Tuning an antibody against AbiQ

Our target was the protein AbiQ, from Gammaproteobacteria: MELRKLSGSFYADNEKVLQALDFDMQLNAWRDVKVRGHGIVEISINKLTFAIPARSFIKHNASLILEVDRQRKNVKGMGLDYSKALLIKDRKYISGEVFLLKSKAAGKKLVGLEEHITKQFSKYVERYISAVKARDVNILKSFEYKYTTLVNYHVELGL

Our starting binder was an antibody Fv, with heavy and light variable domains: VH: EVQLVQSGAEVKKPGSSVKVSCKASGYSLFGPNASWVRQAPGQGLEWMGEIWLKLGLAYYAQKFQGRVTITADESTSTAYMELSSLRSEDTAVYYCAREDDGDEDALIYWGQGTLVTVSS VL: NFMLTQPHSVSESPGKTVTISCTRSSGSIDDNPIQWYQQRPGSAPTTVIYRNDERPSGVPDRFSGSIDSSSNSASLTISGLKTEDEADYYCQSSEQKSGNKVFGGGTKLTVL

Backbone model:
Amino acid sequence: MELRKLSGSFYADNEKVLQALDFDMQLNAWRDVKVRGHGIVEISINKLTFAIPARSFIKHNASLILEVDRQRKNVKGMGLDYSKALLIKDRKYISGEVFLLKSKAAGKKLVGLEEHITKQFSKYVERYISAVKARDVNILKSFEYKYTTLVNYHVELGL
Amino acid sequence: EVQLVQSGAEVKKPGSSVKVSCKASGYSLFGPNASWVRQAPGQGLEWMGEIWLKLGLAYYAQKFQGRVTITADESTSTAYMELSSLRSEDTAVYYCAREDDGDEDALIYWGQGTLVTVSS
Amino acid sequence: NFMLTQPHSVSESPGKTVTISCTRSSGSIDDNPIQWYQQRPGSAPTTVIYRNDERPSGVPDRFSGSIDSSSNSASLTISGLKTEDEADYYCQSSEQKSGNKVFGGGTKLTVL
């Protein structure tokens, strides 16, 4: 899987995304200093396209870990965080520019993982939909879901 | 800037209920959670519960289960905490507090507090 | 399901360094990050440390946090004490399963 940046027009047209990485709630604005790579996936639910961000300091299992953290016990590592995925309604928001991870070893782990990531993320979304419909507080307050960006996309998810 | 503005002080009789409001100023009340924390005179901070604003789902510390109800109105950017069957030991300052987006553990934004006095 | 125990009070002179402890009663201090709040009399709490050792914007670098896994404890250290640091200080963590937040009992810091 190659990682892609999002275009400036994505951030301009999506002025507020609750719980998103790089969104500053105090300023009510996107931070303008971060360049972030995303894994682009399409799920079967309404053929929705999501951008799954790469980040450090992932603490939960809704993720693909690419580099394990060996210093902090409560941090799993750096990788793709399914809980922070952004809905992409127009492919113009996906930059043609490939994002390269600083770690070449981490980048190698992404090779050939498109189907695996799509399947894992699809299951993450399906579990969210089921938990919301059932009002399952135990699932929804877990670290995997408490801070999910999926709260922004209930209409698109049929919720 | 995010600011949380709470309703004014209240004096209540034992056995009654109180409902405290918390309005986000300058922004809609967006983000996942509004927590309620109380502090009895001369005592420490005690977490009561929280609500997922978007989903309207609340959960509570076991001590308050059955007496506390936390609700929210997204259209007015306001969260509410109602405590029933009041006793003198419920006399406290009640705070609303929120986590920062993407910060999983810290209560960054705090309301000014609401004093609730329970006396006969 | 656990308690966070803090000393009731500590005192120290201006310009000196103080350390406030926070000990977890069961489970590991490493299970969840530790936050520290400052509360001046008549005011709401404010965050001075989060995620064990990170400072919010505007908090001076003389405030620091640390974890000691061997004593199952966290510490808030304030160097270069100023009279305005006189306040109550609370540590806080979360239960992983329930998501409940747990506060320590609080420590009154007196700057003599």

Every structure and binding effect here was predicted from computer models, and none was measured. Numbering runs sequentially along each chain, and antibody residues are labelled heavy or light.

Let us begin with the site. Heavy CDR2 lay against the target's helical residues V132, V137, L140 and K141. Heavy E50 and E99 formed salt bridges with target K146, in a loop beside Y147. The heavy chain also reached target Q19 and M25, while the light chain faced the target's basic R55, K59, R72 and K73.

The first trial combined heavy E104→L, heavy D105→F and light P33→S. Predicted affinity decreased. Heavy E104 had made a backbone hydrogen bond to target Y147, while the other two only grazed the target. The variant could not be placed reliably, so its contacts were unknown.

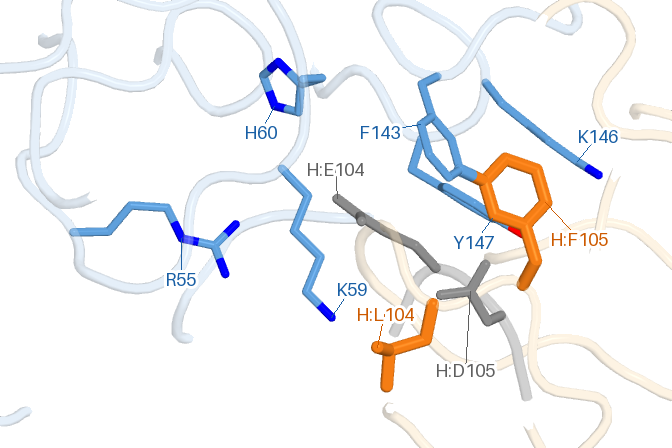
Heavy D105→F and E104→L near target K59, F143 and Y147, with old side chains gray, new ones orange and target residues blue. Only one of the repeated predictions is pictured each time, with dashes for its possible hydrogen bonds; the discussion ignores those that don't recur across predictions.

Next came heavy D103→T, light D30→I and light D53→K. Modelled with the target, this variant was seemingly a weaker binder. No dependable structure emerged, but light D30 and D53 had formed salt bridges with target K73 and R72, so losing those acids plausibly hurt.

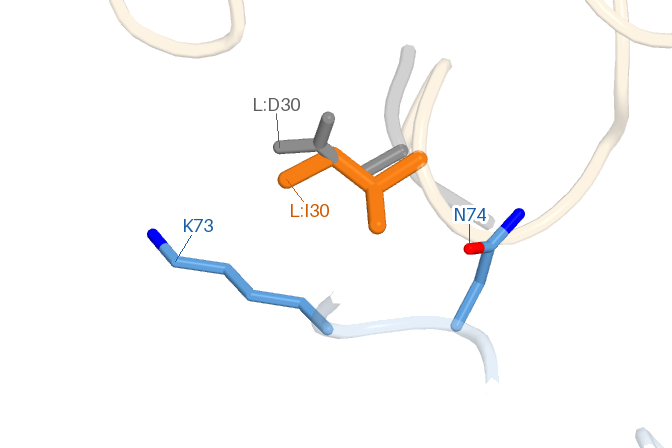
Light D30→I beside target K73 and N74.

Heavy G31→A, E99→M and D105→Q, placed in the running best, shifted predicted binding unfavorably. Again the pose was uncertain, though methionine could not have kept heavy E99's salt bridge to target K146.

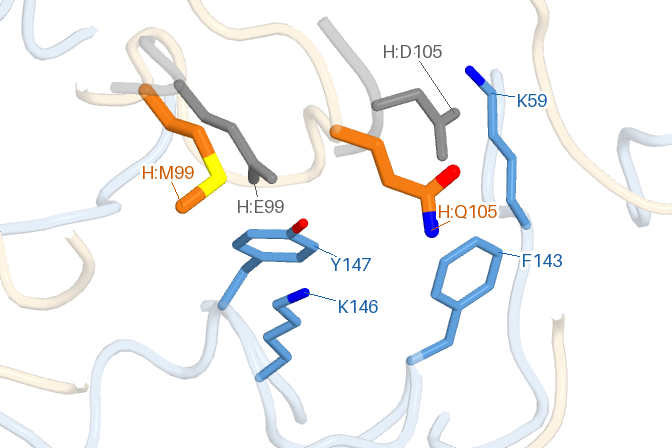
Heavy E99→M and D105→Q near target F143, K146 and Y147.

Heavy F30→R left computed binding about unchanged. Arginine rested against target L18, which phenylalanine had only brushed. Elsewhere, heavy E104 gained a salt bridge to target K59 while light D53 lost its own to target R72, perhaps an even trade. The starting design remained the running best.

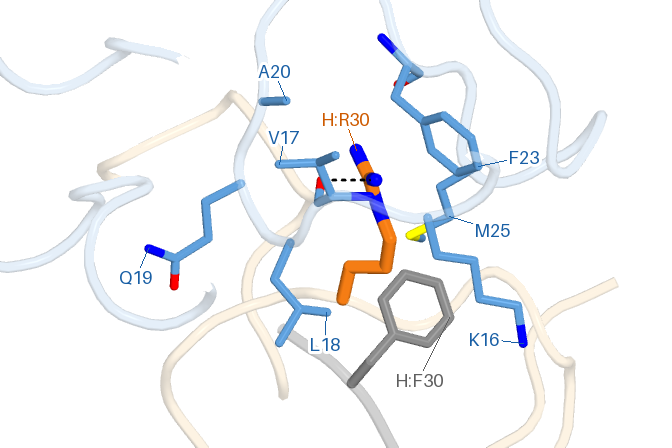
Heavy F30→R near target K16, L18 and Q19.

Taken on its own, heavy W52→L appeared to favor binding greatly in the model. In this CDR2 position, tryptophan had packed against target L140. Leucine reached both L140 and K141, although heavy D101 lost touch with target M25. The smaller hydrophobic side chain may have fitted the helix better. This became the running best.

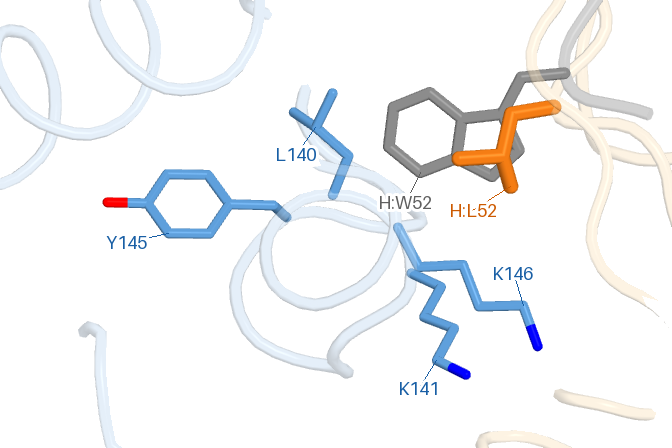
Heavy W52→L beside target L140, K141 and K146.

When heavy Y59→I, heavy Y109→R and light N32→T were introduced, we saw looser predicted binding. Heavy Y59 had touched target V137 and K141 and hydrogen-bonded to K146, whereas isoleucine kept only K141. Heavy R109 still bonded to target Q26 but lost M25, and light T32 stayed against target F143. Losing two aromatic surfaces was a plausible cost.

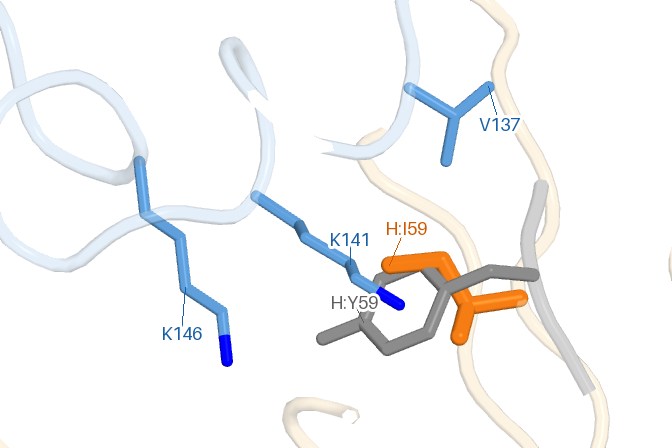
Heavy Y59→I near target V137, K141 and K146.

The next trial brought heavy G31→A, heavy G102→Y and light I34→V. Predicted affinity increased, and all three were carried forward. Both glycines had only skimmed the target. Now heavy A31 sat against target L18 and Q19, and heavy Y102, in CDR3, hydrogen-bonded to target R31. Light position 34 made no lasting contact either way. The added side chains probably filled unused space, though no mutation was tested alone.

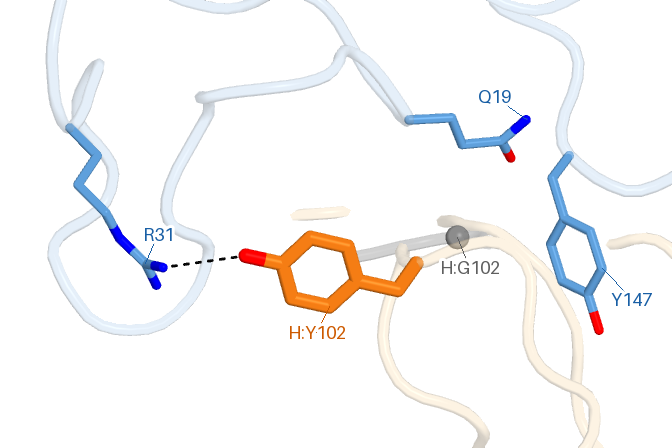
Heavy G102→Y with target Q19, R31 and Y147.

The variant with heavy K54→R, light Q96→R and light G99→D was, as modelled, seemingly no different as a binder, and was not kept. Heavy R54 retained lysine's contacts with target L18 and V151. In light CDR3, previously unengaged positions met opposite situations: light D99 formed a salt bridge with target K146, while light R96 approached the like-charged target K76.

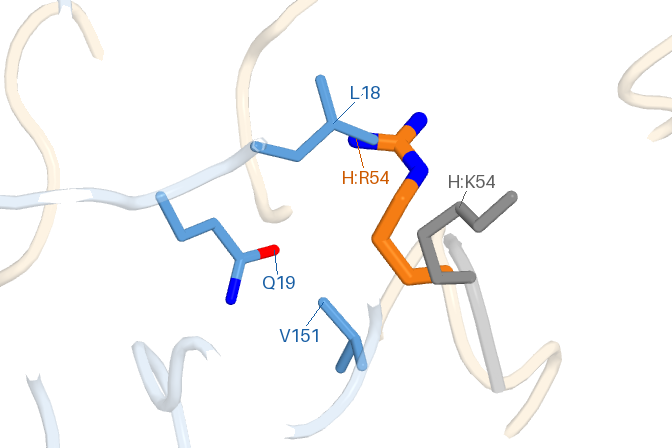
Heavy K54→R near target L18, Q19 and V151.

Light G99→D alone, placed in the running best, shifted predicted binding unfavorably. The aspartate again paired with target K146, and also touched F143 and hydrogen-bonded to Y147. However, light S98 lost its backbone hydrogen bond to target K141. That loss, or the cost of burying a charge, may have outweighed the gains. Evidently its companions in the previous trial had offset the penalty.

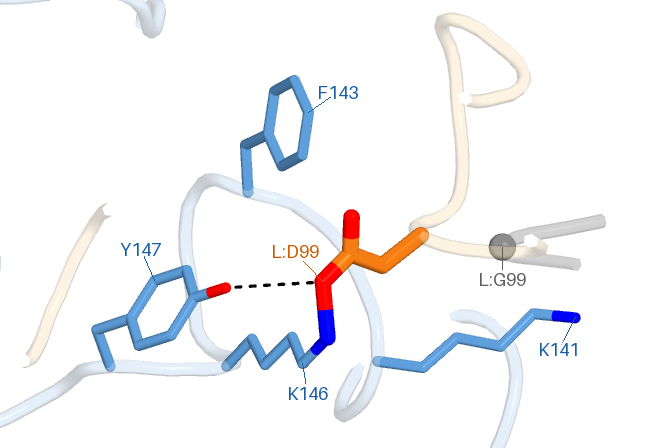
Light G99→D among target K141, F143, K146 and Y147.

Light S98→T left expected binding essentially unchanged and was set aside. The hydrogen bond to target K141 survived, as one might expect when a backbone contact meets a modest side-chain change.

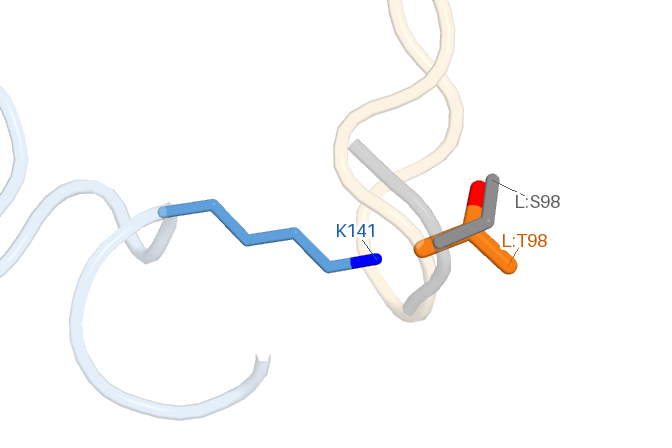
Light S98→T beside target K141.

Taken together, heavy D103→Q, heavy Y109→D and light K101→E appeared to disfavor modelled binding. Heavy position 103 gave up a salt bridge to target R55 and packing against Y147, and heavy position 109 left target M25. Light E101 removed a like-charge pairing with target K146 but scarcely reached it, apparently too little compensation.

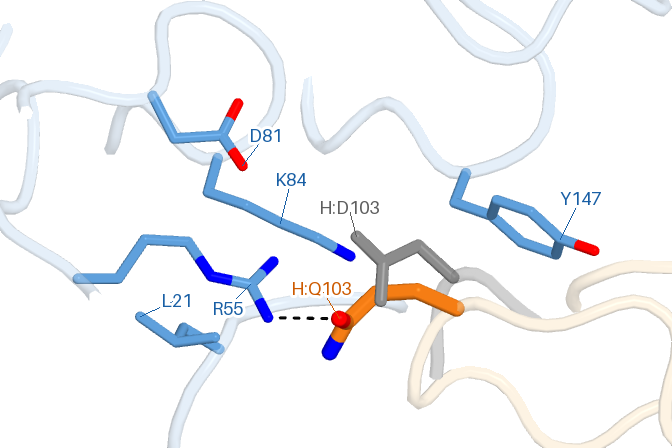
Heavy D103→Q near target R55, D81 and Y147.

With heavy Y27→E, heavy E99→L and light N52→D, we saw much looser predicted binding. Heavy position 27 lost its contact with target M25. Heavy L99 still lay against target Y147, but without glutamate's hydrogen bond to it or salt bridge to K146. These losses likely overwhelmed a new hydrogen bond from light D52 to target N74.

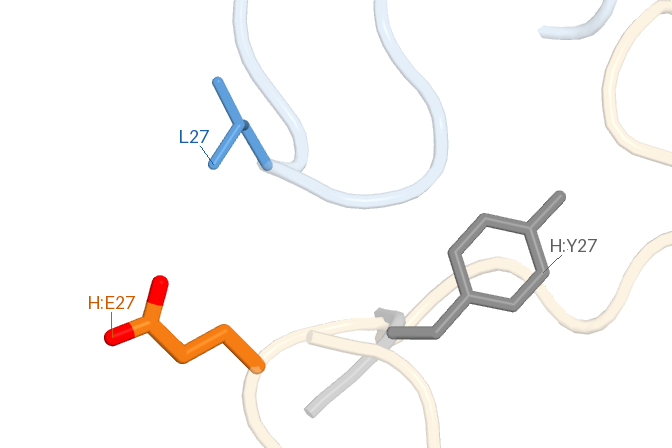
Heavy Y27→E near target L27, with the old binder laid onto the new pose.

The heavy D105→Y variant's predicted affinity decreased. Tyrosine kept aspartate's contact with target F143 and added K59, while heavy A31 lost target Q19. The contacts did not clearly explain this, although an acid may simply have suited these basic surroundings better.

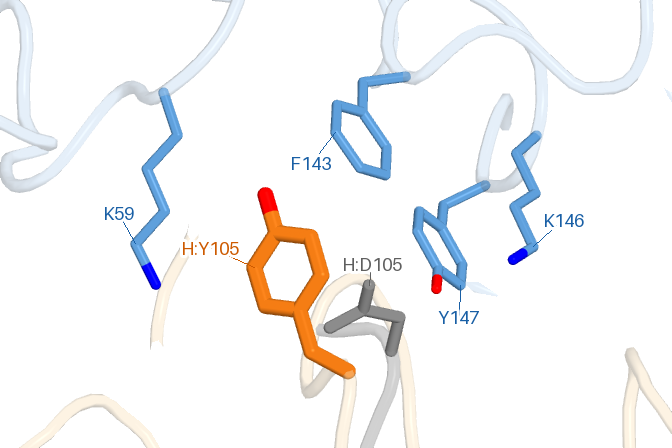
Heavy D105→Y among target K59, F143, K146 and Y147.

Then came heavy A31→Y, A58→Y and Y102→F. In the modelled complex, this was seemingly a far weaker binder. Heavy F102 still touched target R31 but lost the hydrogen bond. Heavy Y31 exchanged target Q19 for M25, which heavy Y27 and L29 both lost, suggesting crowding in CDR1. Heavy position 58 remained peripheral.

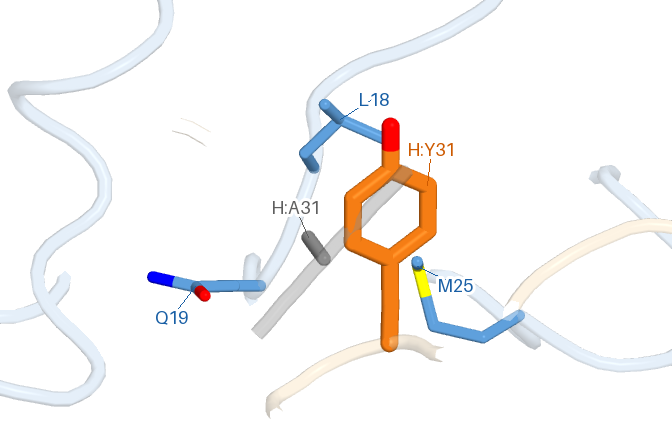
Heavy A31→Y beside target L18, Q19 and M25.

Heavy N33→S, heavy K54→R and light P33→D, placed in the running best, shifted predicted binding favorably, and all were retained. Where proline had hardly made contact, light D33 formed a salt bridge with target K59 and a hydrogen bond with N74. Heavy S33 eased away from target K146, heavy R54 kept target L18 and V151, and heavy G56 gained a backbone bond to target R135. The new charge pair offered an attractive explanation, but it was never isolated.

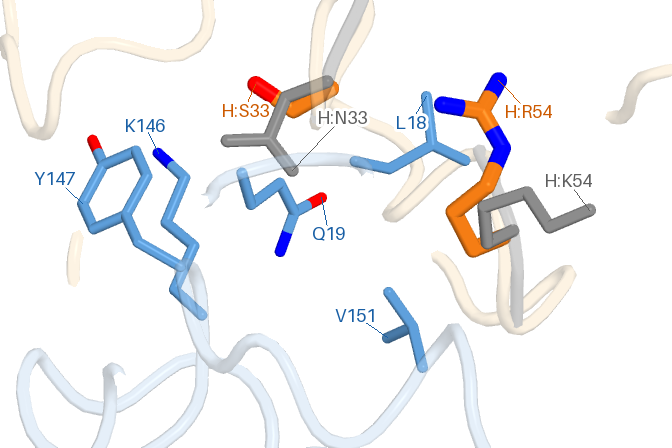
Heavy K54→R and N33→S with target L18, K146 and V151.

Heavy A31→I, heavy S33→W and light D53→Q sharply weakened computed binding. Heavy W33 reached target L140, K141 and K146, but heavy L52 lost target L140, as though displaced. Heavy I31 found no stable partner, and light Q53 gave up the salt bridge to target R72.

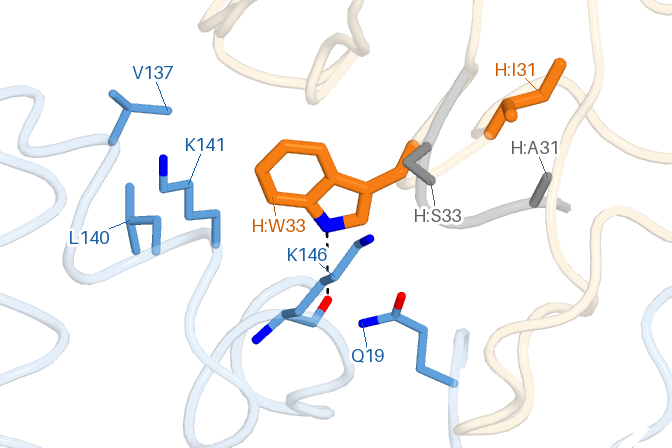
Heavy S33→W and A31→I near target Q19, L140, K141 and K146.

As a group, heavy E50→Y, light E54→I and light S98→Y appeared to disfavor predicted binding strongly. Heavy Y50 lay against target K141 and K146 without the former salt bridge, and heavy E99 lost its hold on target Y147. Light Y98 kept its backbone bond, and light position 54 lost only a glancing contact, so disruption around target K146 seemed the likeliest cause.

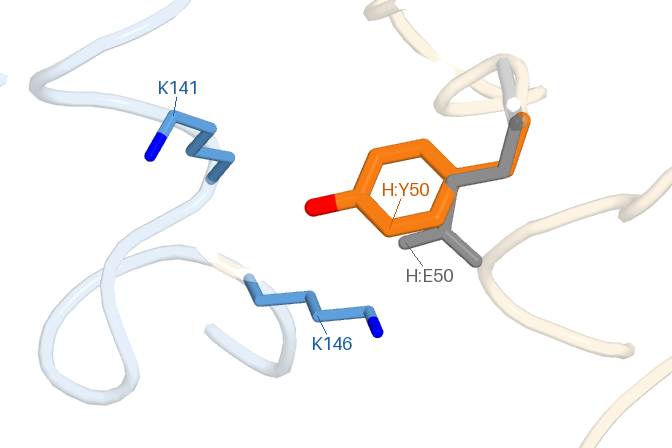
Heavy E50→Y beside target K141 and K146.

The overall best design carried heavy G31→A, N33→S, W52→L, K54→R and G102→Y, with light P33→D and I34→V. Its interface was modelled with confidence, and it was predicted to bind far better than the start.

Here is its sequence: VH: EVQLVQSGAEVKKPGSSVKVSCKASGYSLFAPSASWVRQAPGQGLEWMGEILLRLGLAYYAQKFQGRVTITADESTSTAYMELSSLRSEDTAVYYCAREDDYDEDALIYWGQGTLVTVSS VL: NFMLTQPHSVSESPGKTVTISCTRSSGSIDDNDVQWYQQRPGSAPTTVIYRNDERPSGVPDRFSGSIDSSSNSASLTISGLKTEDEADYYCQSSEQKSGNKVFGGGTKLTVL

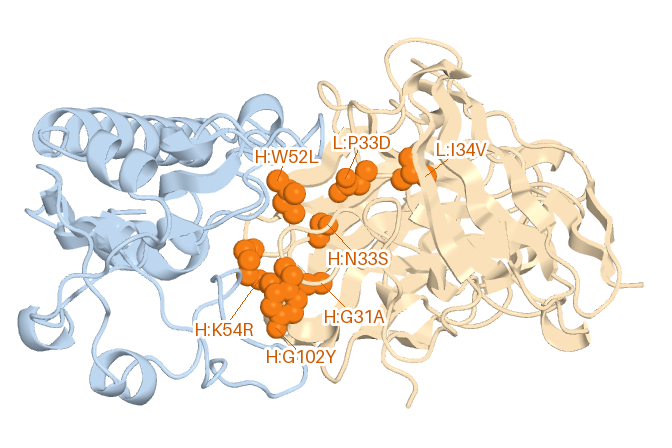
The whole final complex, with the target pale blue, the binder pale orange and side chains that differ from the start as orange spheres.

So what did this target want? The clearest preference in the predictions was leucine over tryptophan at heavy 52, against target L140 and K141, with heavy L57 and Y59 covering nearby V137. They also favored designs with a small alanine at heavy 31, tyrosine at heavy 27 against target M25, and a hydrogen-bonding tyrosine at heavy 102 facing target R31.

Beyond that, the predictions favored well-placed acids: heavy E50 and E99 at target K146, heavy D103 at target R55, light D33 at target K59, and light D53 at target R72. Most of this evidence came from grouped mutations, so individual contributions remained inferences. The models argued against removing those acids, putting bulky residues at heavy 31, 33 or 105, or adding aspartate alone at light 99. New contacts were no guarantee of better predicted binding, particularly when existing ones were lost along the way.